Student: Which surface does this 75-residue minibinder cover on its target, an MBL fold metallo-hydrolase from Syntrophomonadaceae?

Target: MKEKCGADQETSSFRIHEIDAYISTILLIEYEKGLLLFDSGCINDVRRIEDYCRRTLKCSPEAIKLIVVSHMHPDHAGGAAELRRKYGIPIAAHTEADRWYAGPGGALQHKLDCYMASTVAYRNRRRLERILFHRYIYPDYLLEEGRVLPFFPDWMVLNVPGHTLHDLAFFHPEERIVYIADLICDVKSKNQLPLPILFPGQMRSSYDKLASLEAHTILRSHGKTIHTNDSEQLFTSMKALLDHPATSFVKRVHRMSIYSPEICRYYRSSSNKG

Starting binder: MTKEEKKKIVDKAVEKAMKEAKEILKKRGVPEDLKEYKEMMKEIVDEMEKAGLSVTSMVGIIEMPPAFLKYMAEN

The predicted pose of the binder on its target:
Amino acid sequence: MKEKCGADQETSSFRIHEIDAYISTILLIEYEKGLLLFDSGCINDVRRIEDYCRRTLKCSPEAIKLIVVSHMHPDHAGGAAELRRKYGIPIAAHTEADRWYAGPGGALQHKLDCYMASTVAYRNRRRLERILFHRYIYPDYLLEEGRVLPFFPDWMVLNVPGHTLHDLAFFHPEERIVYIADLICDVKSKNQLPLPILFPGQMRSSYDKLASLEAHTILRSHGKTIHTNDSEQLFTSMKALLDHPATSFVKRVHRMSIYSPEICRYYRSSSNKG
Amino acid sequence: MTKEEKKKIVDKAVEKAMKEAKEILKKRGVPEDLKEYKEMMKEIVDEMEKAGLSVTSMVGIIEMPPAFLKYMAEN
Repeated sequence: MKEKCGADQETSSFRIHEIDAYISTILLIEYEKGLLLFDSGCINDVRRIEDYCRRTLKCSPEAIKLIVVSHMHPDHAGGAAELRRKYGIPIAAHTEADRWYAGPGGALQHKLDCYMASTVAYRNRRRLERILFHRYIYPDYLLEEGRVLPFFPDWMVLNVPGHTLHDLAFFHPEERIVYIADLICDVKSKNQLPLPILFPGQMRSSYDKLASLEAHTILRSHGKTIHTNDSEQLFTSMKALLDHPATSFVKRVHRMSIYSPEICRYYRSSSNKG
Repeated sequence: MTKEEKKKIVDKAVEKAMKEAKEILKKRGVPEDLKEYKEMMKEIVDEMEKAGLSVTSMVGIIEMPPAFLKYMAEN
């Protein structure tokens, strides 16, 4: 079967694959010219990506032309450096991605985030696997708001901070598809905020930005793809969740999530603008 | 507080956290290989010391992982 996305052969013809990763869904976009990988899972998801390429697509992982990392959490960035090391695949990420886990506070945050990722695996009834990964990915391409992805110019980069400061979404204007990573998580069959929300004001603005895209297909890392003719209503409902009082559990997660040096820099910079 | 007294308090907190985590994982039928959890806890303690956290803060963070596992098991 050659036709996968519709009738328009000139703009793009691609097929979207969903890899059931350790604690996330990894999206692999298949073009005739090669593969685009949205996020890389945890460190041991390298094997799951390899198996998918070899067994399902009948190709080498070298066919992956770009790894795009939406943010530095272990279940997104975890496999990127290993895939590059093994197959020479370049990594694209936010210009500030490698600052998130920098310094002593960042190193602490990195280990705490790895631990929290393992508890998600436990909730999902998965066996414990190695999650620790190298806390820097050294992107080959630095991604900025409004630019397009290297090698795949049909995808536009959007800054969508709130969960972290360096969260990215990727929008395909022609097909009206957006990959939002963690901005909407499925927890017990309900749309939920990611944990943590470190920058709620920025998260509101990010949801407004996503609503304005009028995307019909919303790809995400934690839950099924959302198909909607009213993405504005969807993202408005997510903004409403930001107004709910935090439970004691959410507050405890937040307290484990404040050690990145970028958090202090952000609030000092915002305060000084007064 | 002396450096040795701080170490004793932290070590006891780690031992307690490891026991609680083992119990939680065993009740859920998860394999008892705690190697990854032990490695992460050791790294967390090392980074807290490098970051200069007080004993109270270190104990609070050490106790959070078992509480987090318990919460996830119940919800």

Tutor: A largely helical patch running from Ala107 to Leu132, plus a stretch from Phe249 to Tyr259, mixing hydrophobic and basic side chains. Here, residues numbered above 100 are the target's, and the rest are the binder's. All structures and binding effects are informed guesses from computation, not measurements.

Student: Should the P31E/E43D/M72Q mutant be considered a downgrade from the starting design?

Tutor: No, it is a large predicted upgrade and becomes the current lead. Gln72 gives up methionine's contact with Val120 but hydrogen-bonds to Arg123. Asp43 only grazes Lys111, where glutamate rested, and position 31 has no steady contact either way. Nearby, the binder's Asp33 gains a salt bridge to Arg127 and a hydrogen bond to the Leu128 backbone. That anchoring may help, but no single swap can take the credit.

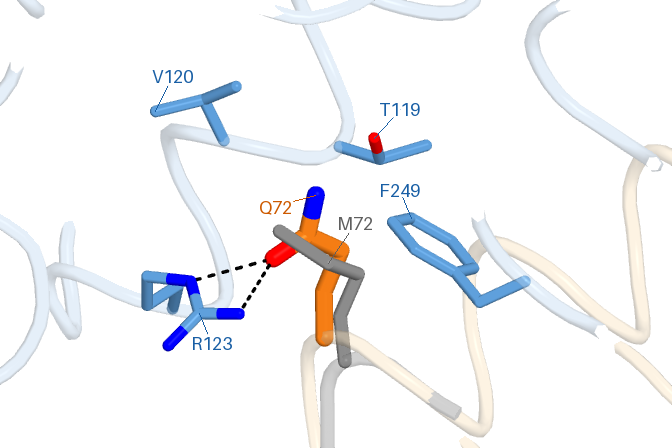
M72Q beside the target's Thr119, Val120 and Arg123, with the old side chain gray, the new one orange and target residues blue. Dashes in these pictures mark polar contacts in a single prediction; some don't hold up in repeat predictions, and the text doesn't count them.

Student: True or false: with D43L/E47A, the binder no longer binds as well as the current lead.

Tutor: False; it is predicted to bind better, so both swaps stay. On helix 2, Ala47 keeps only Leu108, losing glutamate's contact with Ala107 and salt bridge to Lys111. Leu43, like the aspartate, just brushes Lys111 and Leu132. The contacts don't explain the gain, though uncharged side chains may suit these leucine surroundings.

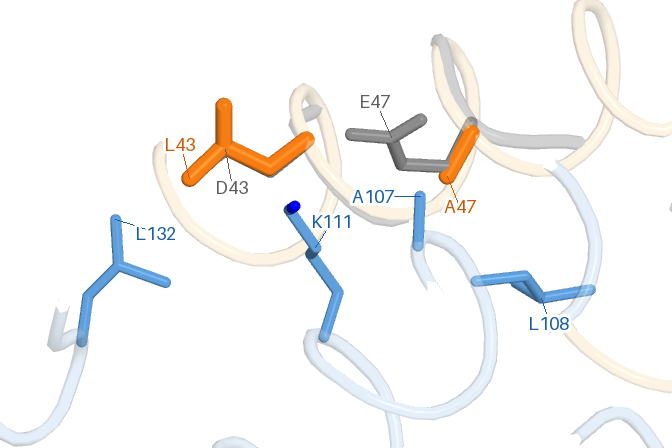
D43L and E47A near the target's Ala107, Leu108, Lys111 and Leu132.

Student: Any binding benefit from V30G/S57E?

Tutor: None. The pair is a predicted liability and is dropped. Gly30, in the loop after helix 1, loses valine's contact with Arg127, while position 57 on helix 3 has no steady partner before or after. The binder's Phe68 also slips off Arg252 and Met256. Either swap could be responsible.

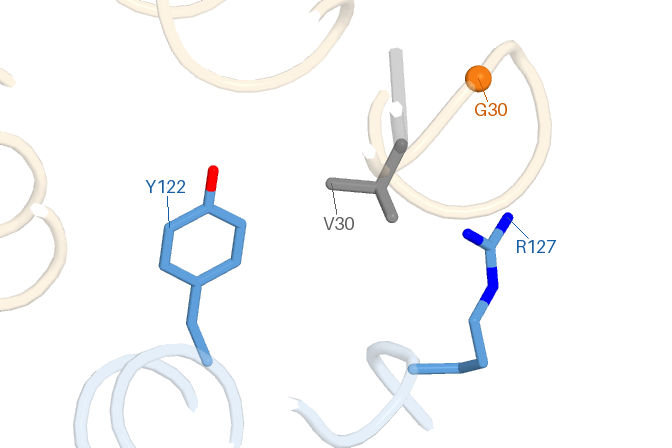
V30G near the target's Tyr122 and Arg127.

Student: Is the P65M mutant expected to keep, gain or lose binding?

Tutor: It is likely to gain, and becomes the current lead. Like the proline, Met65 lies against Tyr115 and hydrogen-bonds to it through the backbone, so its own contacts don't explain the gain. Elsewhere, the binder's Val30 and Asp33 engage Tyr122, and Arg28 moves away from the like-charged Arg125. Perhaps replacing rigid proline in helix 3 lets the binder settle better.

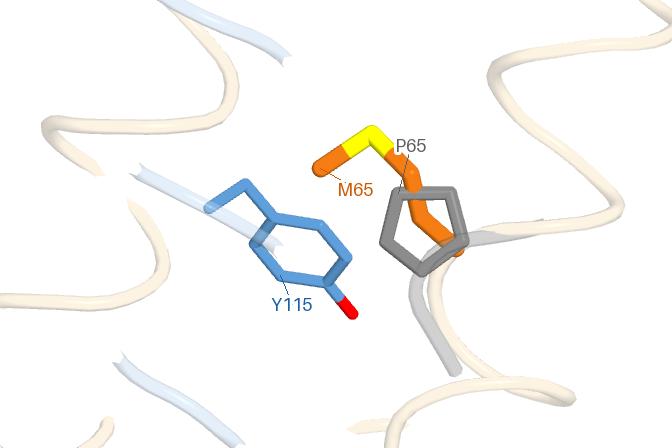
P65M beside the target's Tyr115.

Student: Would E32Q disrupt binding?

Tutor: No, predicted binding looks undisturbed, and the current lead stands. Neutral Gln32 loses glutamate's salt bridge to Arg127. That bridge seems dispensable, perhaps because Asp33 also pairs with the arginine.

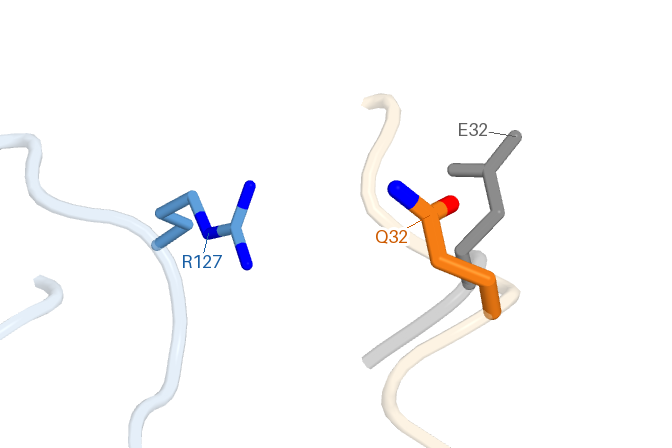
E32Q near the target's Arg127.

Student: Does E32H/D33E/L53F strengthen binding?

Tutor: No, modelled binding stays about the same, so none is kept. His32 and Glu33 both lose their bridges to Arg127, and Glu33 also lets go of Tyr122 while still holding the Leu128 backbone. Phe53, in a loop, touches Leu108 and Tyr259 just as leucine does. In this combination, even both bridges can go.

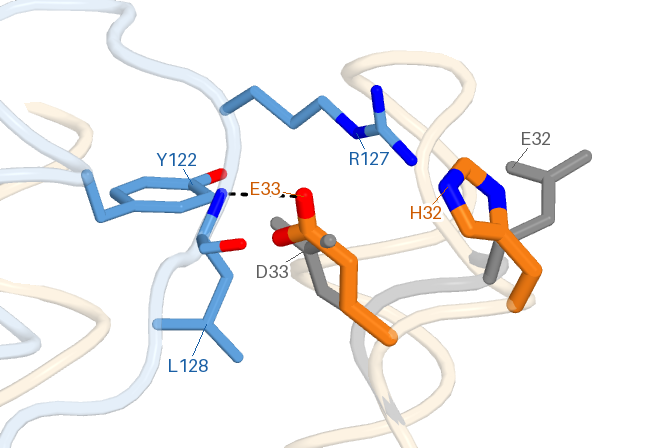
E32H and D33E near the target's Tyr122, Arg127 and Leu128.

Student: Is M40Q/Q72M/A73I a step down from the current lead?

Tutor: No, it is predicted to be a lateral move, and is set aside. Gln40 on helix 2 leaves Lys111 but stays against Tyr115, hydrogen-bonding to its backbone and to Ser118. Met72 trades the Arg123 hydrogen bond for packing on Arg123 and Phe249. Ile73 leans on Tyr122, which alanine scarcely reaches. The added contacts bring no net gain.

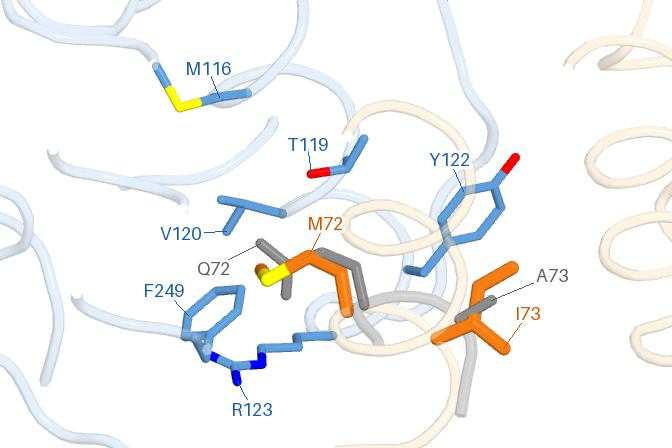
Q72M and A73I near the target's Thr119, Tyr122, Arg123 and Phe249.

Student: True or false: L69I leaves the binder binding less well.

Tutor: False; it is expected to bind just as well, and Leu69 stays. Both isomers rest on Tyr122 from helix 3, so the ring apparently accepts either shape.

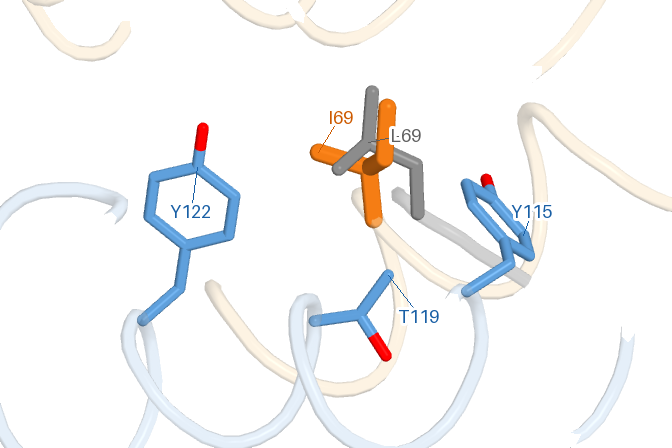
L69I near the target's Tyr115, Thr119 and Tyr122.

Student: Does V30G/M65L/Q72M bring any benefit?

Tutor: No predicted benefit, no harm, and no new lead. Gly30 loses Tyr122 and hardly reaches Arg127. Leu65 preserves methionine's contacts with Tyr115, and Met72 again exchanges a hydrogen bond for packing. Glycine is tolerated here, so the earlier loss may reflect S57E or the different surroundings.

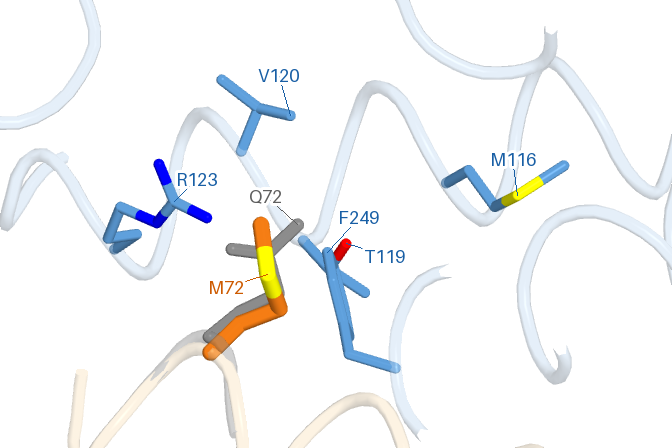
Q72M near the target's Thr119, Val120, Arg123 and Phe249.

Student: Should R28D keep, gain or lose binding?

Tutor: It is likely to keep it, and the current lead holds. On helix 1, Asp28 still rests on Tyr122, hydrogen-bonding to its side chain instead of its backbone. An acid might suit this arginine-rich edge, but the binder's Asp33 loses its own hydrogen bond to Tyr122, possibly offsetting any advantage.

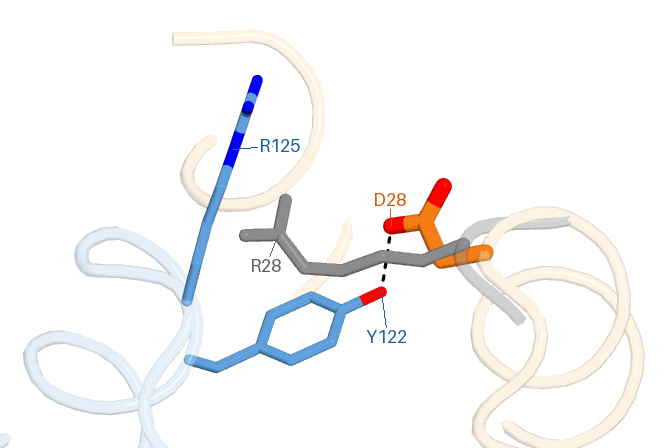
R28D near the target's Tyr122 and Arg125.

Student: Would F68M disrupt binding?

Tutor: No, computed binding holds steady, though Phe68 is retained. Its ring spans both stretches of the target surface. Met68 loses Tyr115, Thr119 and Val253 but keeps Met116, Phe249, Arg252 and Met256, suggesting that a flexible hydrophobic chain fills enough of this site.

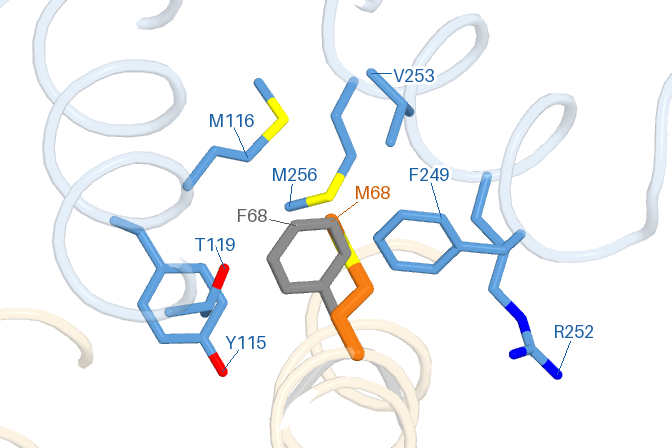
F68M among the target's Tyr115, Met116, Thr119, Phe249, Arg252, Val253 and Met256.

Student: Does A67Y strengthen binding?

Tutor: No, it is predicted to stay about level, so Ala67 remains. Alanine only skims Arg252, whereas tyrosine lies against both Arg252 and Phe249. Meanwhile, neighbouring Phe68 loses Tyr115 and Thr119, so the extra bulk may simply redistribute the packing.

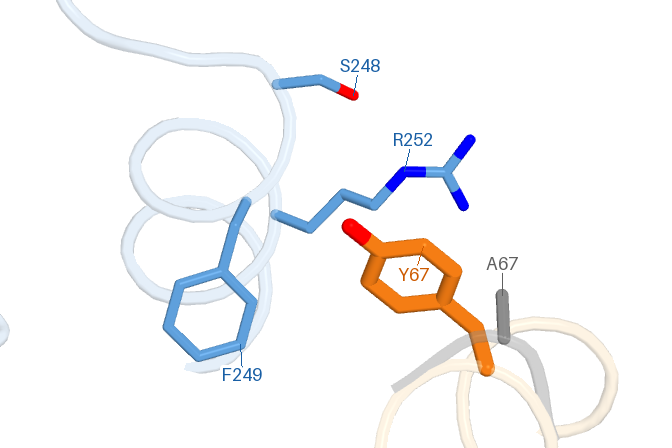
A67Y near the target's Phe249 and Arg252.

Student: Is K8E/Q72M a downgrade?

Tutor: No, it is essentially a sideways move in the predictions, and is not adopted. Position 8 on helix 1 has no steady target contact with either charge. Met72 once more replaces the Arg123 hydrogen bond with broader packing. This suggests glutamine is not essential, and cautions against crediting it for the first gain.

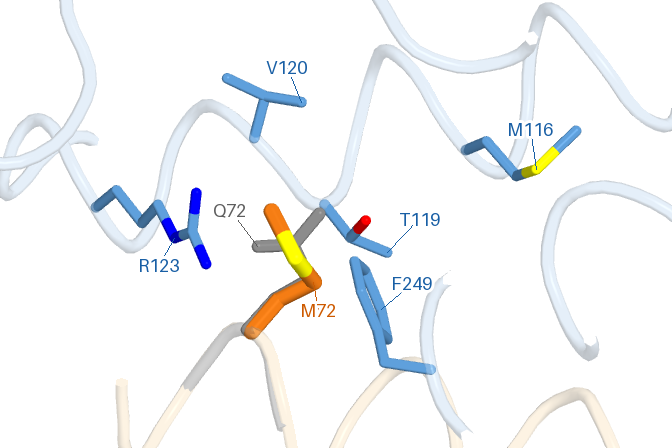
Q72M beside the target's Thr119, Val120, Arg123 and Phe249.

Student: True or false: A51I/P66F weakens binding.

Tutor: False; predicted binding is just as good, and the current lead is unchanged. Ile51 on helix 2 keeps alanine's contacts with Pro104 and Leu108 and adds Tyr259. Phe66, like proline, hardly meets Tyr115. Replacing this proline does not repeat the gain at position 65, at least alongside A51I.

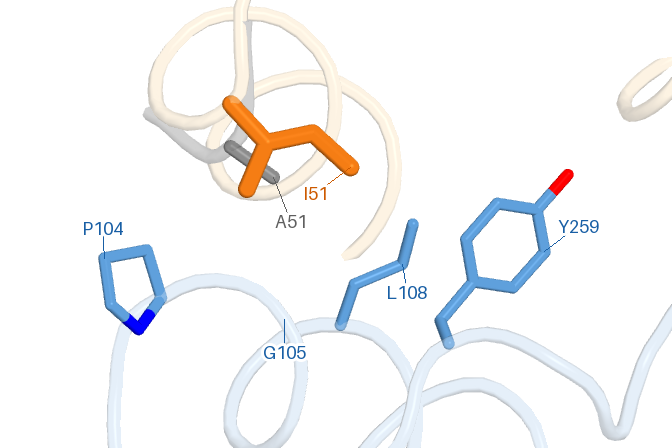
A51I near the target's Pro104, Leu108 and Tyr259.

Student: Which design comes out best overall?

Tutor: The one carrying P31E/E43L/E47A/P65M/M72Q relative to the start. It is predicted to bind far better, with a confidently modelled interface.

Final binder: MTKEEKKKIVDKAVEKAMKEAKEILKKRGVEEDLKEYKEMMKLIVDAMEKAGLSVTSMVGIIEMMPAFLKYQAEN

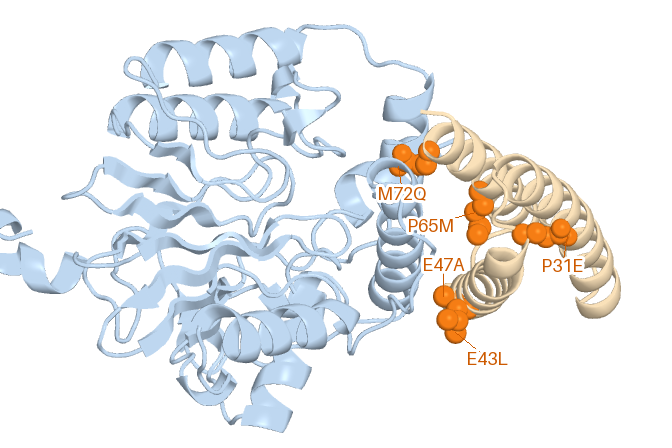
The final complex, with the target pale blue, the binder pale orange and side chains that differ from the start as orange spheres.

Student: So what does this target want from a binder?

Tutor: The predictions favor a mostly hydrophobic face. Binder positions 37, 40, 44, 47, 48, 51 and 53 cover the target's Leu108, Leu112 and Tyr115 region, with Leu43 and Ala47 together preferred to acids. Position 65 does better with methionine than proline, and leucine appears acceptable. Position 68 suits phenylalanine or methionine between Met116 and Phe249, while leucine or isoleucine at 69 covers Tyr122.

At the polar edge, an acid at 33 holds the Leu128 backbone, although the Arg127 salt bridges appear optional. Position 72 takes glutamine or methionine. Avoid proline at 65 and the V30G/S57E pairing, and don't expect extra bulk at 51, 53, 67 or 73 to raise predicted binding merely by touching more of the target.